Side-chain replacements in a nanobody against sulfiredoxin

The target is sulfiredoxin from Sarcoptiformes: MSSDKLTSIHTAQIDEIHDVPLIVIRRPIPPVLDEVKVKSLMETYKTNPNQIPPIDVMWIKGSEGGNYYYSFGGCHRFEAVKRLKMEKIKCKLFQTSADDLLFYLGTKPDLK

The starting nanobody, numbered sequentially along its chain, is: EVQLVESGGGLVQAGGSLRLSCVASGINFNMFAYAWYRQPPGNERDWVATILLRLTSYADSVKGRFTVSRDNAKNTLYLQMNSLEPEDTATYYCWDEANDIWGQGTLVTVSS

Predicted complex (target, then binder):
Amino acid sequence: MSSDKLTSIHTAQIDEIHDVPLIVIRRPIPPVLDEVKVKSLMETYKTNPNQIPPIDVMWIKGSEGGNYYYSFGGCHRFEAVKRLKMEKIKCKLFQTSADDLLFYLGTKPDLK
Amino acid sequence: EVQLVESGGGLVQAGGSLRLSCVASGINFNMFAYAWYRQPPGNERDWVATILLRLTSYADSVKGRFTVSRDNAKNTLYLQMNSLEPEDTATYYCWDEANDIWGQGTLVTVSS
Repeated sequence: MSSDKLTSIHTAQIDEIHDVPLIVIRRPIPPVLDEVKVKSLMETYKTNPNQIPPIDVMWIKGSEGGNYYYSFGGCHRFEAVKRLKMEKIKCKLFQTSADDLLFYLGTKPDLK
Repeated sequence: EVQLVESGGGLVQAGGSLRLSCVASGINFNMFAYAWYRQPPGNERDWVATILLRLTSYADSVKGRFTVSRDNAKNTLYLQMNSLEPEDTATYYCWDEANDIWGQGTLVTVSS
């Protein structure tokens, strides 16, 4: 028996926010890093990580069901997490199609 | 370096509308993700809306009332706020996801 879904919870952050392994996140644009900002974020990740917004990630389902993750922002947050040797980073996922990558990459990768 | 300047805040009666603007300098607006956050008096900063290329997402509390958009020719992000409620009273901030940069904020006060 299905029940009515609850709509009272602001679950956009819960439904859209996931801890994603760094290794699966593709970042095609080279970062421009401010070292002071990176080091400040590294400290914040250690002491009060909930103050740091999740990074925005495009989530693409491939033609054969694969999952692909592309990040075009959050370069300081990503670098801070990487230097701290963390396995995962908090992400807000935006599901879309590979066609949107053509605009960013100049080519459409064959994502299966 | 990137600067974000918000404008358009002010005092409005409940049920009214405002349009906020965020002008970005030194950015290729076509390549960046942007968001609006708000900080009610005495509270933490809450996510409001995100625009990533042609994708948009909204907090449940503002869905159907707020619309985020952008004008790439003017390097400007907009937040159209309709059917304003006193609970929408906050300082509204523009967030540049790509560069991890906040604007200085614009105050919106919604009176009963």

All structures and binding outcomes described here are computed, not measured.

In the first trial, the A98Y variant's predicted affinity for the target increases. In CDR3, the binder's alanine only grazes target F72, G73, G74 and C75, while tyrosine extends this light contact to I29 and P30. Binder R54 also gains packing against target I9, and both R54 and T56 form backbone hydrogen bonds with target H10, although binder M31 leaves target Y104. The gain may come from the larger ring or from these distant adjustments. The variant becomes the current lead.

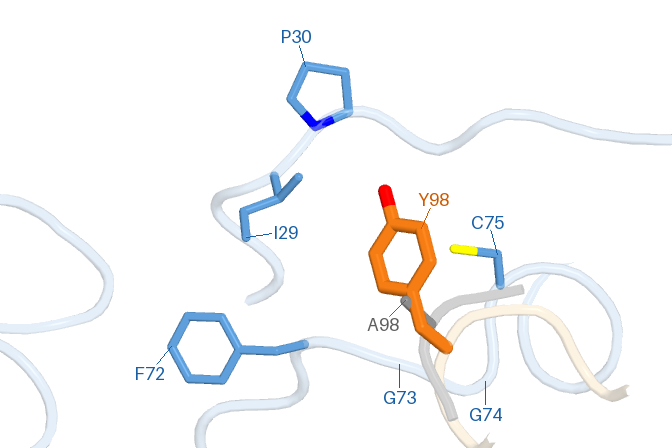
A98Y, with the old side chain in gray, the new one in orange, and target I29, P30 and F72 to C75 in blue. These views use one predicted model apiece and draw its polar contacts as dashes; some don't hold up in repeat predictions, and the text doesn't count them.

Once L55I and E97T are introduced, the modelled interaction weakens sharply. In the current lead, L55 in CDR2 rests against target H10, A12 and F94, and E97 in CDR3 forms a salt bridge with target R77. The variant cannot be placed reliably on the target. Losing the charge is a plausible cause, but the trial does not separate the replacements.

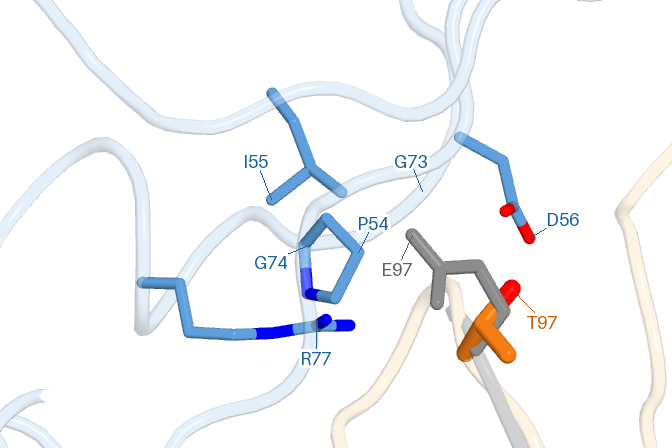
E97T, with target P54, I55, D56, G73, G74 and R77.

Together, L52Y and L53D are predicted to render the binder far less potent at binding the target. In CDR2, L52 lies against target F94, and L53 against target F103 and Y104. No dependable bound structure emerges for the variant. These aromatic surfaces may poorly accommodate the added bulk, the charge, or both.

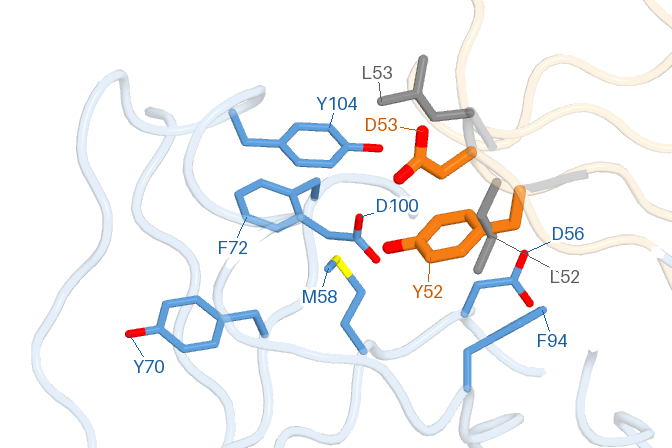
L52Y and L53D, with target residues including M58, F94, D100 and Y104.

The N30Q variant's computed affinity decreases. Neither amide holds a stable target contact from this CDR1 position. Elsewhere, binder L53 gains packing against target D100 and the contacts with target I9 and H10 disappear, but nothing at the replaced position explains the decline.

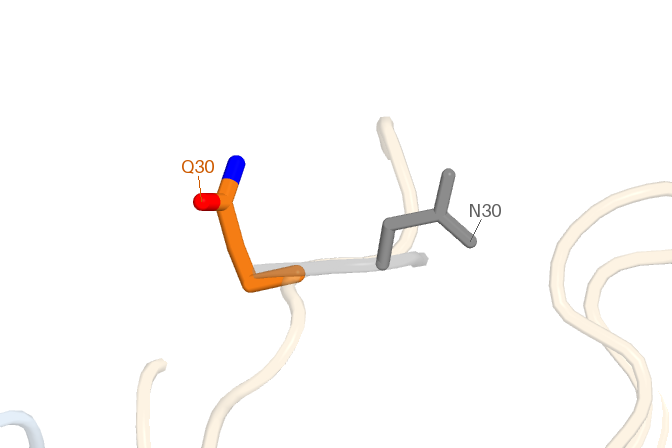
N30Q, with the old binder overlaid on the new pose and no target residue near enough to draw.

With E97D in place, the predicted interaction strengthens. The shorter acid keeps the salt bridge to target R77 and the backbone hydrogen bond with target G74. It stays near the like-charged target D56, though without glutamate's hydrogen bond to that residue's backbone. The binder shifts, giving up target I9 and H10 while CDR1 engages: N30 meets target F103, the M31 backbone bonds to target Y104, and A33 touches target D56. Shortening the acid may allow a better seating while preserving the charge pair. E97D joins A98Y in the current lead.

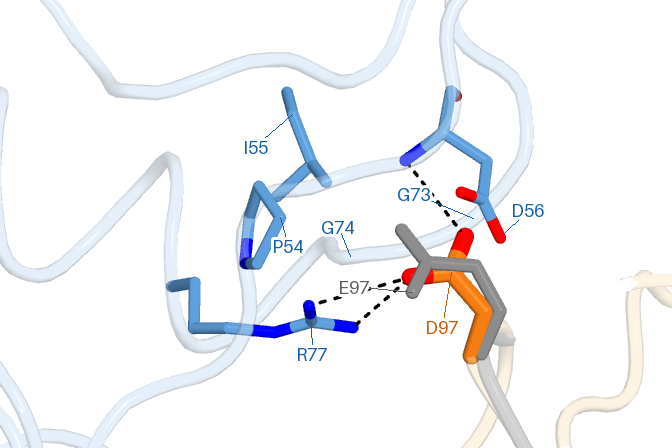
E97D, with target P54, I55, D56, G73, G74 and R77.

N30E leaves the binder neither more nor less potent in predicted binding. Glutamate lies against target F103 just as asparagine does, suggesting that this contact is indifferent to the added charge. Binder L53 also reaches target M58, without evident benefit, and the replacement is not kept.

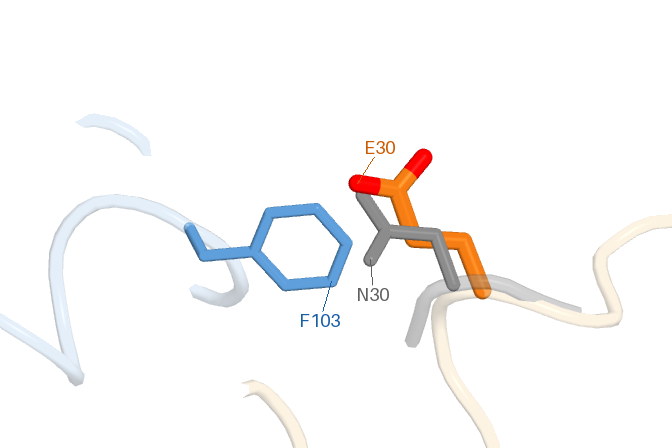
N30E, with target F103.

The A33S variant's expected affinity rises. Alanine in CDR1 already sits against target D56, and serine preserves that packing while adding a hydrogen bond. A small hydroxyl probably gives the acid a polar partner at little cost in space, outweighing the lost packing of binder N30 on target F103. A33S is carried forward.

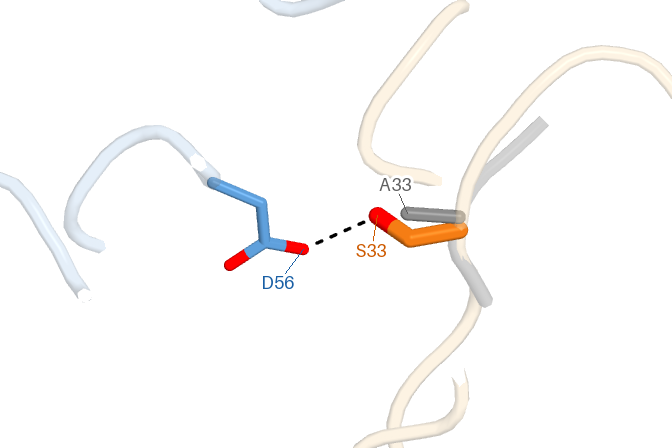
A33S, with target D56.

Once F32E and W95M are introduced, the computed interaction weakens greatly. Binder F32 in CDR1 has no persistent target contact here, and glutamate merely brushes target Y104. W95 in CDR3 lies against target P53 and R77, whereas methionine scarcely reaches R77. The binder shifts, and its S33 and D97 stop packing against target D56. Loss of the broad indole surface may matter, but either replacement could be responsible.

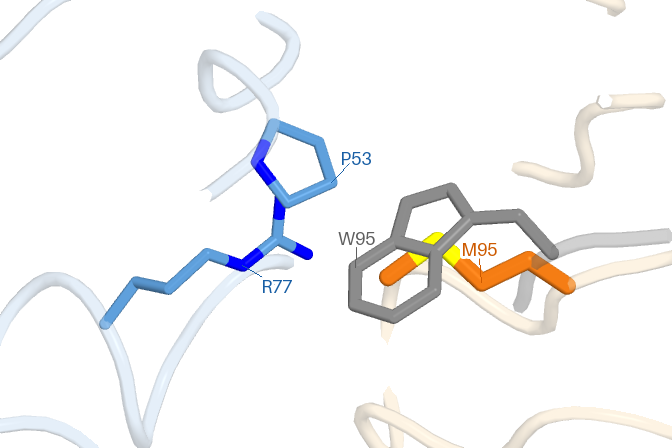
W95M, with target P53 and R77.

M31V with D100T renders the binder less potent in modelled binding. Valine loses the hydrogen bond from the M31 backbone to target Y104. In CDR3, binder D100 forms a hydrogen bond with target H76 and a salt bridge with R77; threonine instead packs against target L41 and R77 and hydrogen-bonds to the arginine. The pose also moves. A neutral hydroxyl may be a poor substitute for the charge pair, although the valine could contribute too.

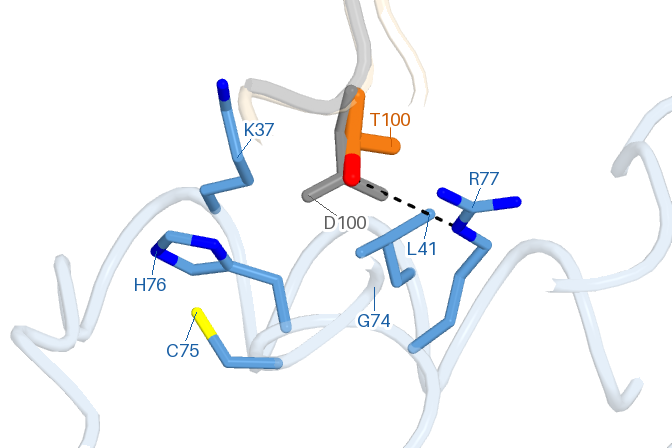
D100T, with target K37, L41 and G74 to R77.

The T50N variant's predicted affinity falls. Threonine in CDR2 touches target F94, and asparagine retains this while adding packing against target K92 and a hydrogen bond to target D56. However, binder L52 loses target M58 and binder S57 loses F94. The new polar contact apparently fails to repay the disturbed packing nearby.

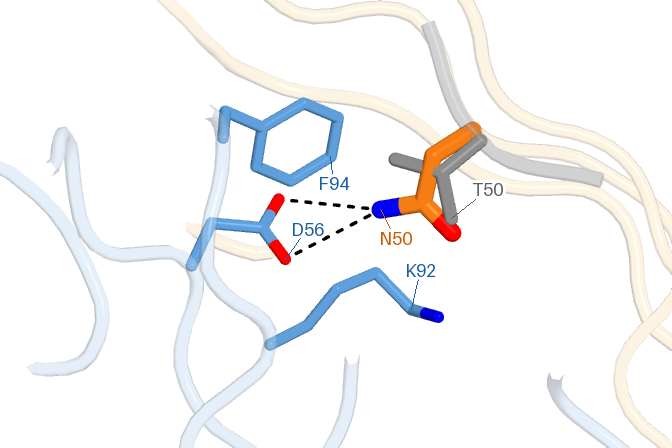
T50N, with target D56, K92 and F94.

After F32V and Y58M are introduced, the modelled interaction weakens. Neither binder position, in CDR1 and CDR2 respectively, contacts the target consistently before or after. Binder L52 again loses target M58, so the effect may be indirect, and it cannot be assigned to either replacement.

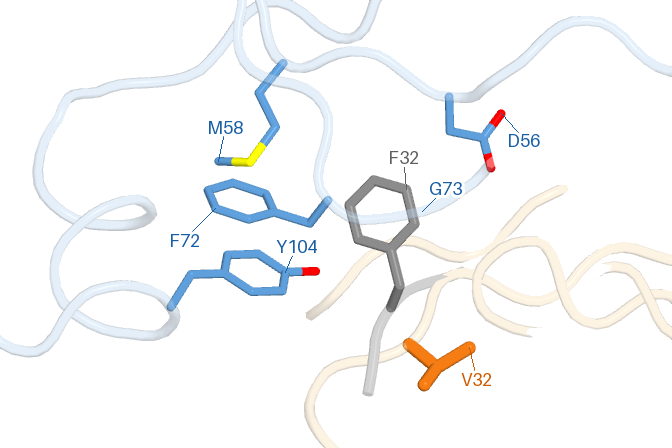
F32V, with target D56, M58, F72, G73 and Y104.

F32L alone is predicted to make the binder less potent. Leucine likewise makes no lasting target contact, and binder L52 once more parts from target M58. Hydrophobicity thus seems insufficient at position 32, where the phenyl ring may help to position its neighbours.

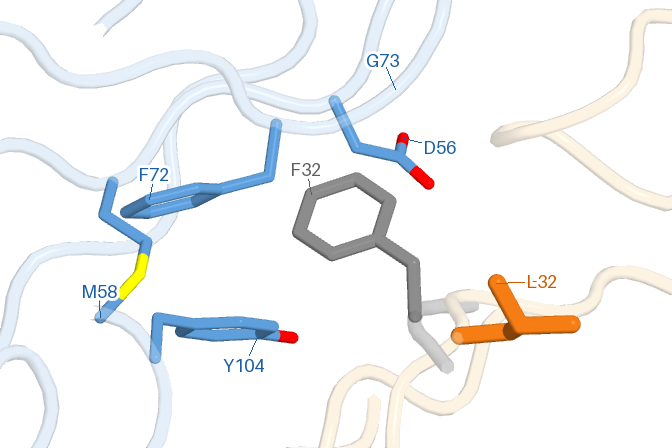
F32L, with target D56, M58, F72, G73 and Y104.

The D97N variant's computed affinity decreases. Asparagine removes the like-charge pairing with target D56 and hydrogen-bonds to both D56 and R77. It forfeits the salt bridge to R77, the packing against D56 and the backbone bond with target G74, while binder D100 loses its packing against target H76. The acid's interactions appear to be worth more than relief from repulsion.

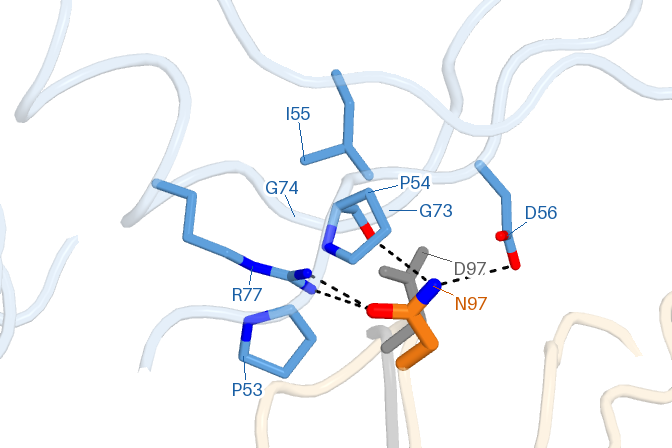
D97N, with target P53 to D56, G73, G74 and R77.

Once L55I and D100E are introduced, the predicted interaction strengthens. Isoleucine exchanges leucine's contact with target F94 for one with T96. Glutamate retains aspartate's interactions with target H76 and R77, adds hydrogen bonds to their backbones, packs against target G74 and R77, and bonds through its own backbone to target K37. Binder framework residue D60 also comes near the like-charged target D15. The longer acid's reach is a plausible source of the gain, but neither replacement is tested alone. Both enter the current lead, and this tolerance of L55I points to E97T as the likelier cause of the loss in the second trial.

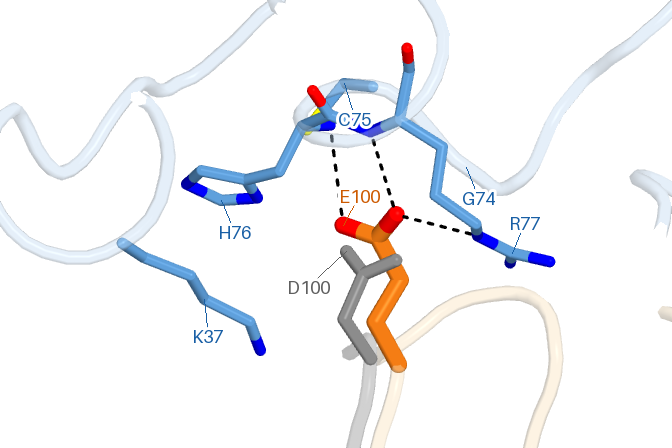
D100E, with target K37 and G74 to R77.

M31G makes the binder neither more nor less potent in computed binding. The backbone hydrogen bond to target Y104 disappears, and binder I55 gains contact with target F94 as binder S57 loses it. The bond to Y104 therefore seems dispensable, though the current lead keeps methionine.

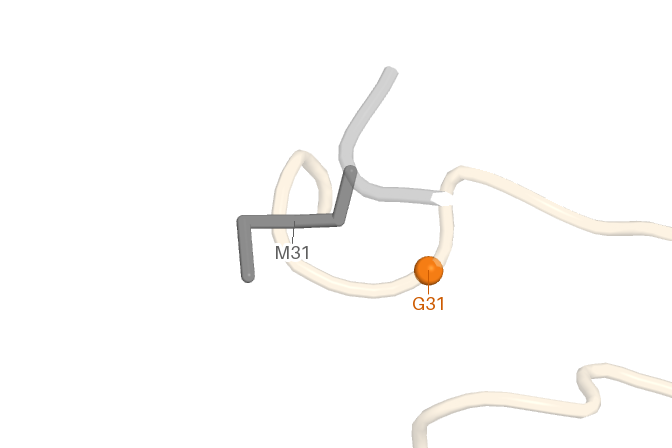
M31G, with the old binder overlaid on the new pose and no target residue near enough to draw.

The N30T variant's predicted affinity is maintained. Threonine, like asparagine, only skims target F103, consistent with a peripheral position. Binder D60 is no longer close to target D15, with no apparent benefit, and the current lead stands.

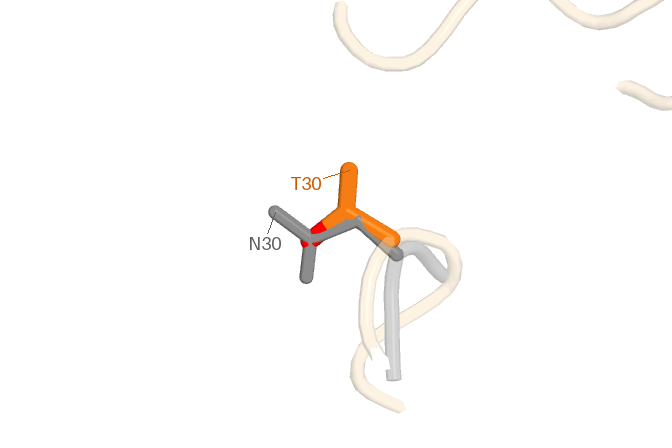
N30T, with no target residue close enough to show.

With D97K introduced, the modelled interaction weakens severely. Aspartate pairs with target R77 and hydrogen-bonds to the backbones of target D56 and G74, whereas the lysine variant yields no trustworthy placement. Although lysine could in principle complement D56, a long positive side chain beside R77 is probably unfavorable.

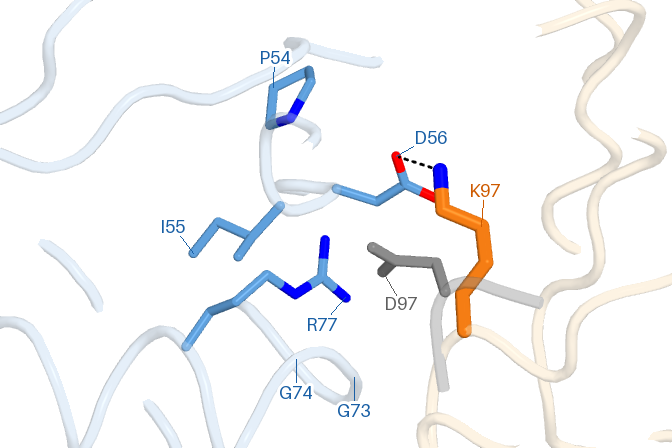
D97K, with target P54, I55, D56, G73, G74 and R77.

The best design carries A33S, L55I, E97D, A98Y and D100E. It is predicted to bind far better than the starting nanobody, and its interface is modelled with confidence.

Its sequence is: EVQLVESGGGLVQAGGSLRLSCVASGINFNMFSYAWYRQPPGNERDWVATILLRITSYADSVKGRFTVSRDNAKNTLYLQMNSLEPEDTATYYCWDDYNEIWGQGTLVTVSS

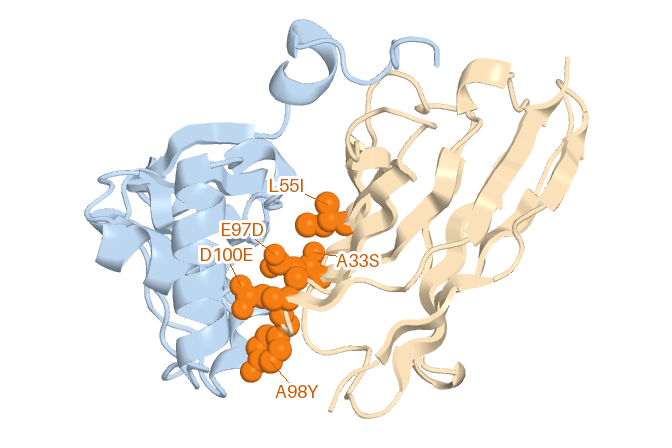
The final complex, with the target in pale blue, the binder in pale orange, and side chains that differ from the start as orange spheres.

Against this target, the predictions favor an acidic CDR3 facing target G74, H76 and R77. A short aspartate is preferred at binder position 97, and a longer glutamate at 100 is favored in combination with I55. Aromatic residues accompany these acids, with binder W95 against target P53 and R77, and binder Y98 against target F72 and G73. In CDR1, a small hydroxyl at 33 suits target D56, and phenylalanine is preferred at 32, where in the final model it packs against target D56, M58, F72, G73 and Y104. In CDR2, the favored arrangement keeps T50, L52 and S57 around target F94, L53 against target Y104, and R54 paired with target D100. Binder positions 30 and 31 tolerate some change, but no replacement tried there improves predicted binding.

The predictions disfavor neutralizing or reversing the charge at binder position 97, and also disfavor glutamine at 30, leucine at 32 and asparagine at 50. Paired replacements suggest, less certainly, that the binder should keep its leucines at 52 and 53, its tryptophan at 95 and an acid at 100. An added hydrogen bond appears most useful when it preserves the packing and charge pairs immediately around it.